# Reading a nanobody interface on VapC, swap by swap

The target is VapC from Pseudomonadota, a member of the ribonuclease family that supplies the toxins of bacterial VapBC toxin–antitoxin systems.

Target sequence: MVKPLFDTNVLVDYLNAVPEARTELQRYTEKAISIITWMEVMVGVNQDLEAATRSFLSGFDLIGVDERIAERAVSLRRNHRIKLPDAIIRATAQVHAMLLVTRNIRDFPAGDPGIRAPYKL

The binder is a nanobody, a single antibody domain whose three recognition loops are called CDR1, CDR2 and CDR3.

Starting nanobody: QLQLQESGPGLVKPSETLSLTCTVSGGSVGGYFAIWGWIRQPPGKGLEWIGHIIASGKARYNPSLENRVTISVDTSKNQFSLKLSSVTAADTAVYYCARLRFFNLEISHRGQGTLVTVSS

The two are predicted to dock like this:
């Protein structure tokens, strides 16, 4: 089974107790996030929930941005006019041959077979 | 289905303490990432955030009210509560309890509200 890289919105849904997000995260024993997702969650975290949130995030393989990911993200941003944070997340999944799991497929290039959108709210 | 219901006296005398309870059903007040809030709407005005609490008992309050407000949680009754001391007519409002979203503290679920009038 292809290893999932989870987009920020799925993690946020989980933190807001959305049942579909919990179900989707439970499908996989090994899962990854981009450093961008880690940063987006941690920037918004309530101080009183920081330790619990760090513990939750520690359950994901954390993938940083190297030159390969950076070059791919620039190409995605230019060619498809998606926002740079999303381009970095998609590039991370592409470089590492992972399935990008997101709630909102419209944030990414149309027709991308490497993207899974398992639920809508 | 998560539901929240406010309860408490609808009339409070000036200088006394306003006390409200929110009963949570269809979910746990002790939820790992849950944030529970109290909000009020004075007559003819917008919503005013009073404060919020997490299951550990840690609370944060609107600075304009913080000297008079206490929010607490009772996991055994699946409730959280509001006490606002030294009330005046300015504290007359519809009071709502709510579950708040993790990041931006927007209301995700809200009770129907209860009017509390401060009057002699």
């Amino acid at each position: 089974m292809v290893k999932p890289l989870f987009d920020t919105n799925v993690l946020v849904d989980y933190l807001n107790a959305v049942p579909e997000a919990r179900t989707e995260l439970q499908r996989y024993t090994e899962k990854a996030i981009s450093i961008i997702t880690w940063m987006e969650v941690m920037v918004g975290v309530n101080q009183d929930l920081e330790a619990a949130t760090r513990s939750f995030l520690s359950g994901f393989d954390l993938i940083g941005v190297d030159e390969r990911i950076a070059e791919r993200a620039v190409s995605l941003r230019r060619n498809h006019r998606i926002k740079l944070p999303d381009a970095i997340i998609r590039a991370t999944a592409q470089v590492h041959a992972m399935l990008l799991v997101t709630r909102n497929i419209r944030d990414f290039p149309a027709g991308d077979p490497g993207i899974r959108a398992p639920y809508k709210l | 289905q998560l539901q929240l219901q406010e309860s408490g006296p609808g009339l409070v005398k000036p200088s006394e303490t306003l006390s409200l309870t929110c009963t949570v059903s269809g979910g746990s007040v002790g939820g790992y990432f849950a944030i529970w809030g109290w909000i009020r709407q004075p007559p003819g005005k917008g919503l005013e955030w009073i404060g919020h609490i997490i299951a550990s008992g840690k609370a944060r309050y609107n600075p304009s009210l913080e000297n008079r407000v206490t929010i607490s949680v009772d996991t055994s009754k699946n409730q959280f509560s509001l006490k606002l001391s030294s009330v005046t007519a300015a504290d007359t409002a519809v009071y709502y309890c709510a579950r708040l979203r993790f990041f931006n503290l927007e209301i995700s679920h809200r009770g129907q509200g209860t009017l509390v009038t401060v009057s002699s």

The site is mostly helical and draws on two stretches of VapC, Val12 to Ala17 and Glu40 to Phe56. It mixes nonpolar residues such as Leu15 and Leu49 with the polar Asn16 and Asn46 and the acidic Asp48. Numbering runs sequentially along each chain, without an antibody scheme.

All structures and outcomes here come from computation, and none reflects a measurement. Each mutant is built on and compared with the reference, meaning the best design so far.

## 1. Tyrosine in place of Arg101

This CDR3 swap is predicted to be damaging. Arg101 only grazes the target's Asn16, yet with tyrosine the nanobody cannot be placed reliably on VapC. So faint a contact hardly explains the loss, although a rigid ring may fit poorly where a flexible chain can bend aside.

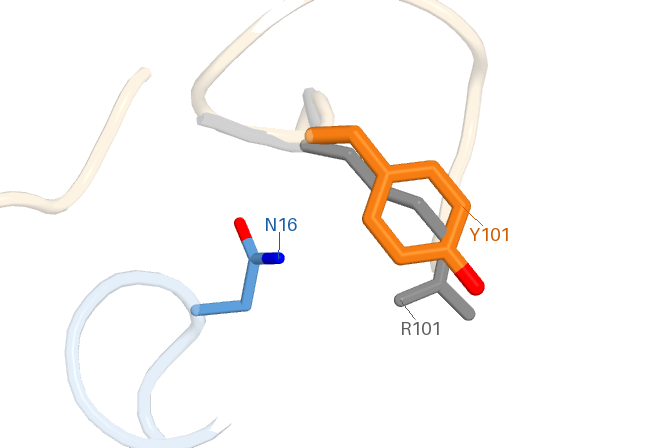
Tyrosine in place of Arg101 near VapC's Asn16, with the old side chain gray, the new one orange and the target blue. Here and below, any dashes link polar atoms that lie close in one sampled model; some don't hold up in repeat predictions, and the text doesn't count them.

## 2. Threonine in place of His52, lysine in place of Arg60

With both CDR2 swaps, the mutant is predicted to bind far worse. In the reference, His52 brushes the target's Asn46, and Arg60 forms a salt bridge, a pairing of opposite charges, with the target's Asp48. The mutant has no dependable binding geometry.

Lysine keeps the positive charge but lacks arginine's broad, flat hydrogen-bonding group, which suits a carboxylate well. That could matter, but so could the loss of the histidine ring.

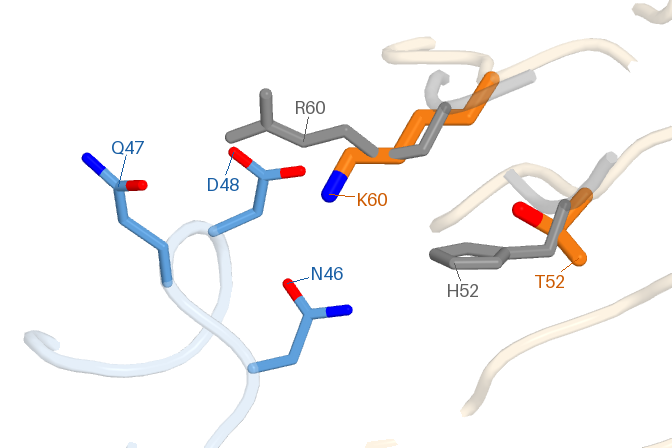
Lysine in place of Arg60 and threonine in place of His52, with VapC's Asn46, Gln47 and Asp48.

## 3. Methionine in place of Ile35, arginine in place of Lys58

The predicted effect of this pair is strongly negative. Ile35 in CDR1 rests against VapC's Leu49, while Lys58 in CDR2 lies against the neighbouring Asp48. After the swaps, the nanobody's position is uncertain. Both preserve chemical class, one nonpolar and one positive, which suggests that shape matters at one or both positions.

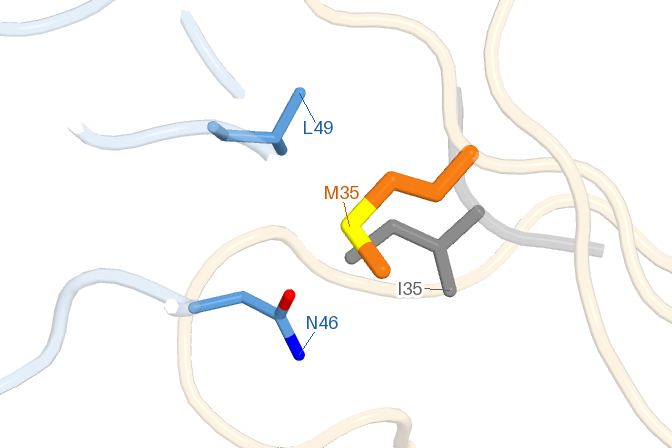
Methionine in place of Ile35, beside the target's Asn46 and Leu49.

## 4. Threonine in place of Phe102

This CDR3 mutant underperforms in silico. Phe102 sits against the target's Leu15, Val45, Leu49 and Thr53, and makes a backbone hydrogen bond to Asn16. No trustworthy arrangement emerges with threonine. A plausible reading is that it covers less of this largely nonpolar patch while bringing in a hydroxyl group that needs a partner.

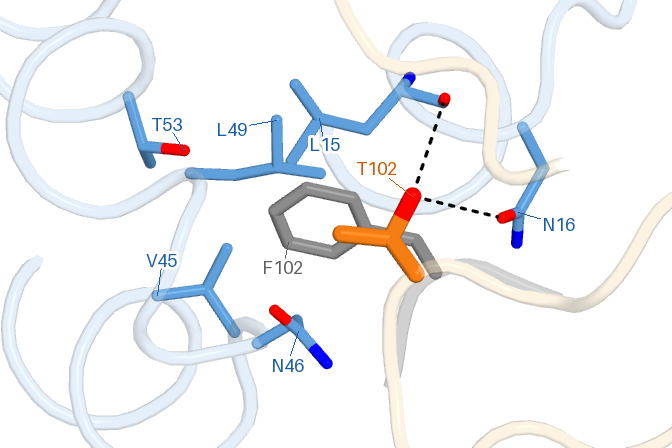
Threonine in place of Phe102, among VapC's Leu15, Asn16, Val45, Asn46, Leu49 and Thr53.

## 5. Isoleucine in place of Tyr32

This CDR1 swap is predicted to be highly advantageous, and the mutant becomes the reference. Tyr32 leans on VapC's Ala52, whereas isoleucine makes only glancing contact with Leu49 and Ala52.

The contacts do not account for such a large gain. Perhaps the bulky tyrosine crowds the helix, and a smaller nonpolar side chain lets the rest of the loop settle. Ile32 is carried forward.

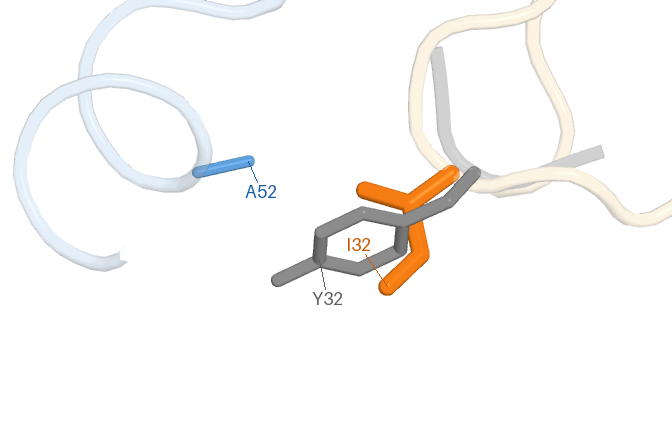
Isoleucine in place of Tyr32, next to the target's Ala52.

## 6. Tyrosine in place of Phe103

Adding a hydroxyl to this CDR3 ring gives a mutant that is predicted to bind worse. Phe103 nestles against the target's Val12, Val41, Gly44 and Val45. Since glycine has no side chain, it leaves room for a flat ring to approach the helix.

Tyrosine loses Val45, keeps the other partners and adds a hydrogen bond to the backbone of Val41. That bond may not repay the cost of taking a hydroxyl out of water and setting it among valines.

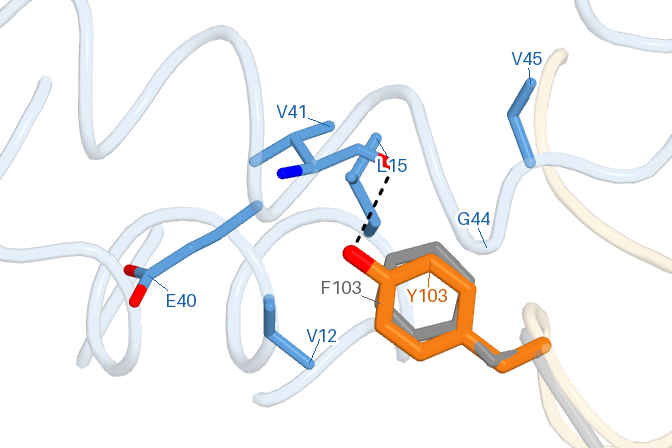
Tyrosine in place of Phe103, with VapC's Val12, Leu15, Glu40, Val41, Gly44 and Val45.

## 7. Tryptophan in place of Phe103

The larger aromatic side chain has a negative predicted effect. Tryptophan retains the target's Val12, Val41 and Gly44 and reaches Glu40, but gives up Val45. Elsewhere, the nanobody's Arg60 gains contact with VapC's Gln47. New contacts need not mean a better fit, and the double ring may be too broad to sit as phenylalanine does.

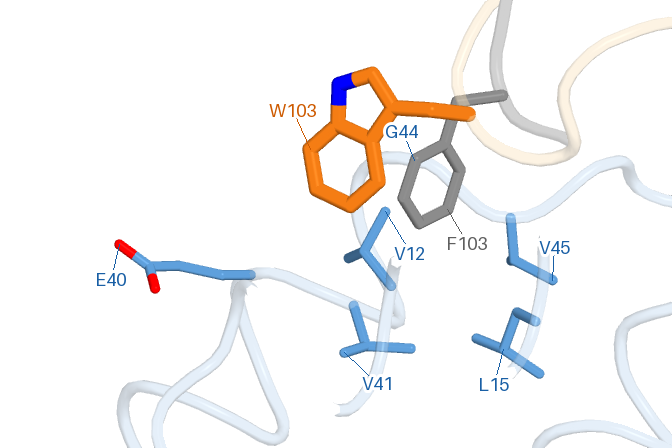
Tryptophan in place of Phe103, amid the target's Val12, Leu15, Glu40, Val41, Gly44 and Val45.

## 8. Asparagine in place of Ile54

In silico, this CDR2 mutant underperforms by a wide margin. Ile54 lies across the target's Asp48 and Leu49, and with asparagine the complex is no longer modelled with confidence. The two side chains are roughly similar in size, so the likely problem is a polar amide where Leu49 previously meets hydrocarbon.

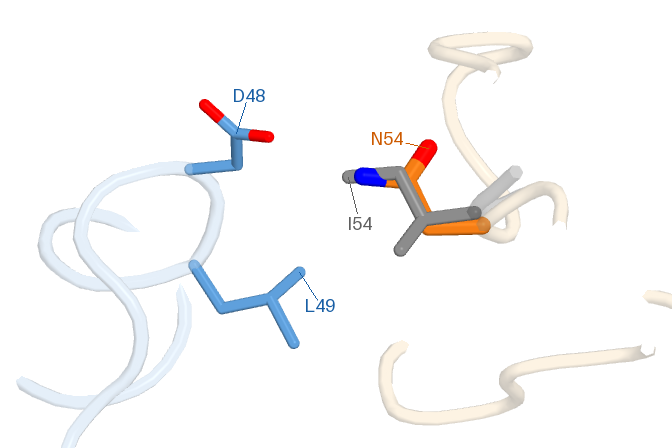
Asparagine in place of Ile54, beside VapC's Asp48 and Leu49.

## 9. Aspartate in place of Ile35

An acid at this CDR1 position is predicted to be severely damaging. Isoleucine gives the target's Leu49 a nonpolar partner, while the aspartate mutant finds no convincing placement. Burying a charge against leucine is usually costly, and repulsion from the target's nearby Asp48 might add to the penalty.

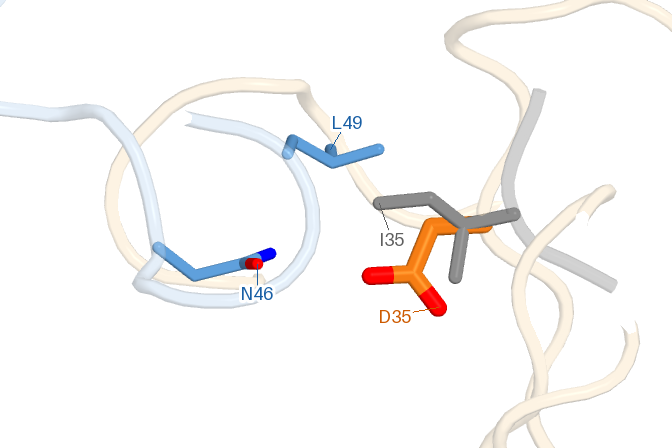
Aspartate in place of Ile35, near VapC's Asn46 and Leu49.

## 10. Asparagine in place of Lys58

The nanobody is predicted to bind worse with this CDR2 swap. Lysine lies alongside the target's Asp48, which the shorter asparagine scarcely reaches. Although Lys58 makes no modelled salt bridge, both its length and its positive charge probably suit this acidic spot.

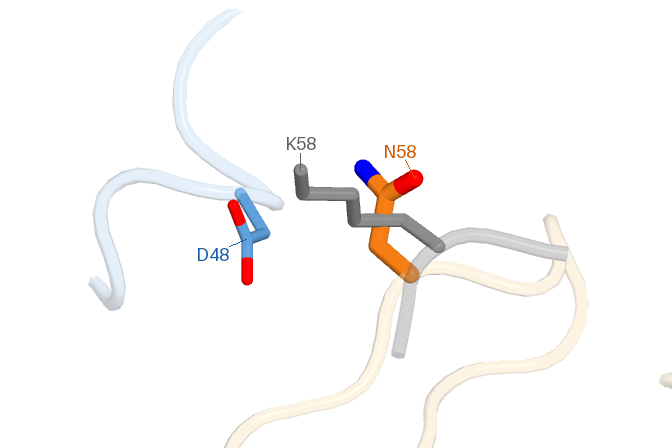
Asparagine in place of Lys58, with the target's Asp48.

## 11. Isoleucine in place of Phe103

Trading the CDR3 ring for a branched chain is predicted to be damaging. Isoleucine holds on to VapC's Val12 and Gly44 but loses Val41 and Val45, while the nanobody's Arg60 again picks up the target's Gln47. Being nonpolar is apparently not enough here without the ring's reach and flat face.

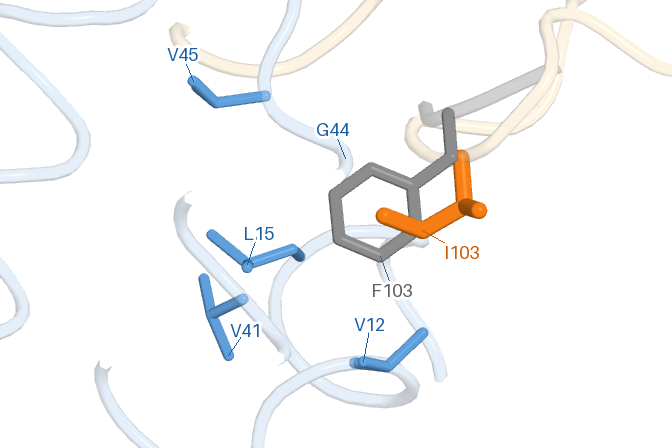
Isoleucine in place of Phe103, among VapC's Val12, Leu15, Val41, Gly44 and Val45.

## 12. Tyrosine in place of Arg60, leucine in place of Arg99

Together, these swaps have a large negative predicted effect. Arg60 in CDR2 supplies the salt bridge to VapC's Asp48, and Arg99 in CDR3 skims the target's Leu15, Asn16 and Ala17. Without them, the binding geometry is unresolved.

The lost salt bridge is a tempting explanation, especially alongside mutant 2. However, Arg60 changes in company both times, and Arg99 could help shape its own loop.

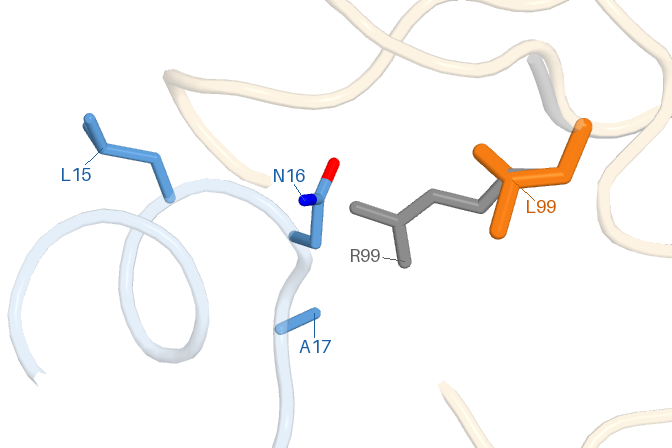
Leucine in place of Arg99, with the mutant laid onto the reference's pose near VapC's Leu15, Asn16 and Ala17.

## 13. Valine in place of Ile32, tyrosine in place of Phe33

This CDR1 pair is predicted to be tolerated, finishing about level with the reference, which stays unchanged. Valine keeps isoleucine's light touch on the target's Leu49 and Ala52. Tyr33 meets VapC's Tyr14, Leu15 and Ala52 as phenylalanine does, but loses Thr53 and Phe56. Those contacts may be dispensable, or the two swaps may offset each other.

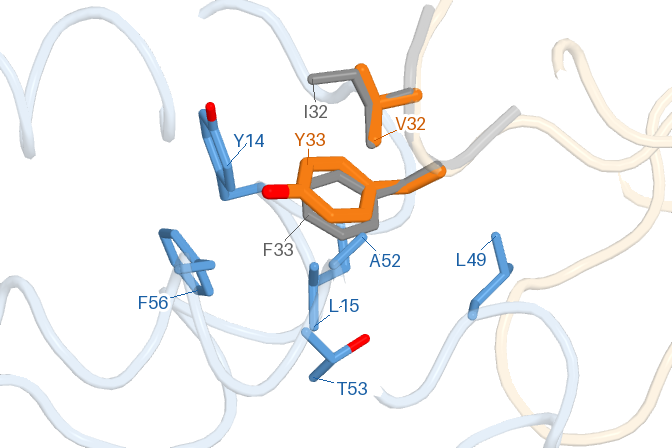
Tyrosine in place of Phe33 and valine in place of Ile32, with VapC's Tyr14, Leu15, Leu49, Ala52, Thr53 and Phe56.

## 14. Threonine in place of Ala59, asparagine in place of Phe103

This mutant underperforms the reference in silico. Position 59 in CDR2 has no lasting contact with VapC as either residue. In CDR3, Asn103 only brushes the target's Val12, Asn16 and Gly44, giving up phenylalanine's close fit among the valines. The nanobody's Phe33 also loses the target's Tyr14.

The missing ring is the likelier cause, given the other swaps at 103, though an indirect effect of Thr59 remains possible.

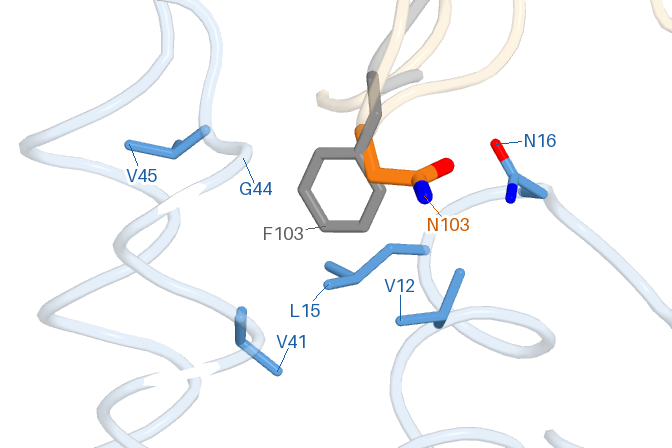
Asparagine in place of Phe103, with the target's Val12, Leu15, Asn16, Val41, Gly44 and Val45.

## 15. Leucine in place of Arg101, valine in place of Phe102

With these adjacent CDR3 swaps, the mutant is predicted to bind better and becomes the reference. Leu101 settles against the target's Asn16, which arginine only grazes. Val102 loses phenylalanine's contact with VapC's Val45 but keeps Leu15, Leu49 and the backbone hydrogen bond to Asn16. It also presses against Asn16 and forms a backbone-to-backbone hydrogen bond with the target's Asn46. In CDR1, Ile35 gains contact with that same Asn46, while Phe33 loses VapC's Tyr14.

Smaller nonpolar side chains may let the loop draw closer. This would fit the poorer results with bulky tyrosine at 101 and with threonine, valine's polar look-alike, at 102. Those mutants still carry Tyr32, however, and neither new swap is tested alone, so the credit belongs to the pair.

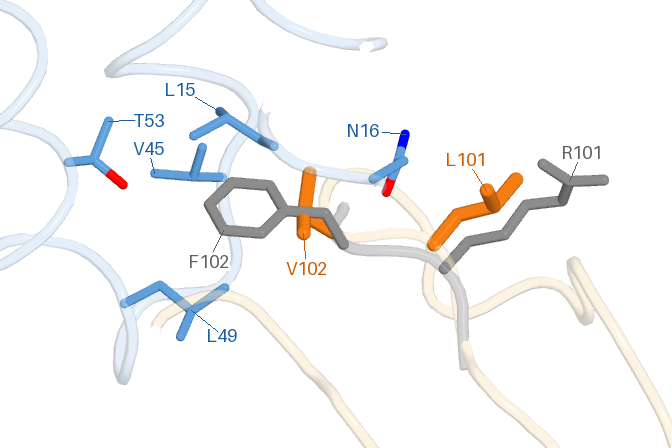
Valine in place of Phe102 and leucine in place of Arg101, with VapC's Leu15, Asn16, Val45, Leu49 and Thr53.

## What VapC wants from a binder

The best design overall is mutant 15, which carries isoleucine in place of Tyr32, leucine in place of Arg101 and valine in place of Phe102. It far outperforms the starting nanobody in silico, and its interface is modelled with confidence.

Final nanobody: QLQLQESGPGLVKPSETLSLTCTVSGGSVGGIFAIWGWIRQPPGKGLEWIGHIIASGKARYNPSLENRVTISVDTSKNQFSLKLSSVTAADTAVYYCARLLVFNLEISHRGQGTLVTVSS

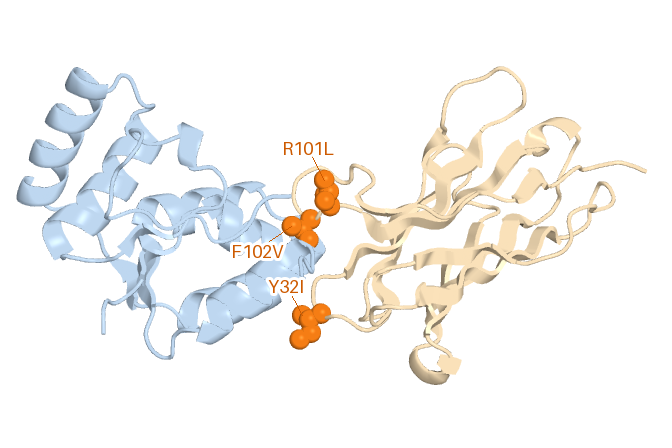
The whole final complex, with VapC pale blue, the nanobody pale orange and the side chains that differ from the start as orange spheres.

The predictions favor well-fitted nonpolar side chains around the target's Leu15 and Leu49. The nanobody's Ile35 and Ile54 cover Leu49, an aromatic ring at 33 spans Leu15 and Ala52, and a modest aliphatic residue suits position 32. In CDR3, the favored combination is Leu101 with Val102, along with backbone hydrogen bonds to VapC's Asn16 and Asn46. Phenylalanine at 103, lying over the target's Gly44 and surrounding valines, is preferred to every alternative tried.

Beside the target's Asp48, the predictions favor keeping the long, positive Lys58 and Arg60, although the evidence for Arg60 comes from paired swaps. On the nanobody, they argue against tyrosine at 32 or 101, against polar replacements at 35, 54, 102 or 103, and against assuming that a side chain of the same chemical class will fit the same space.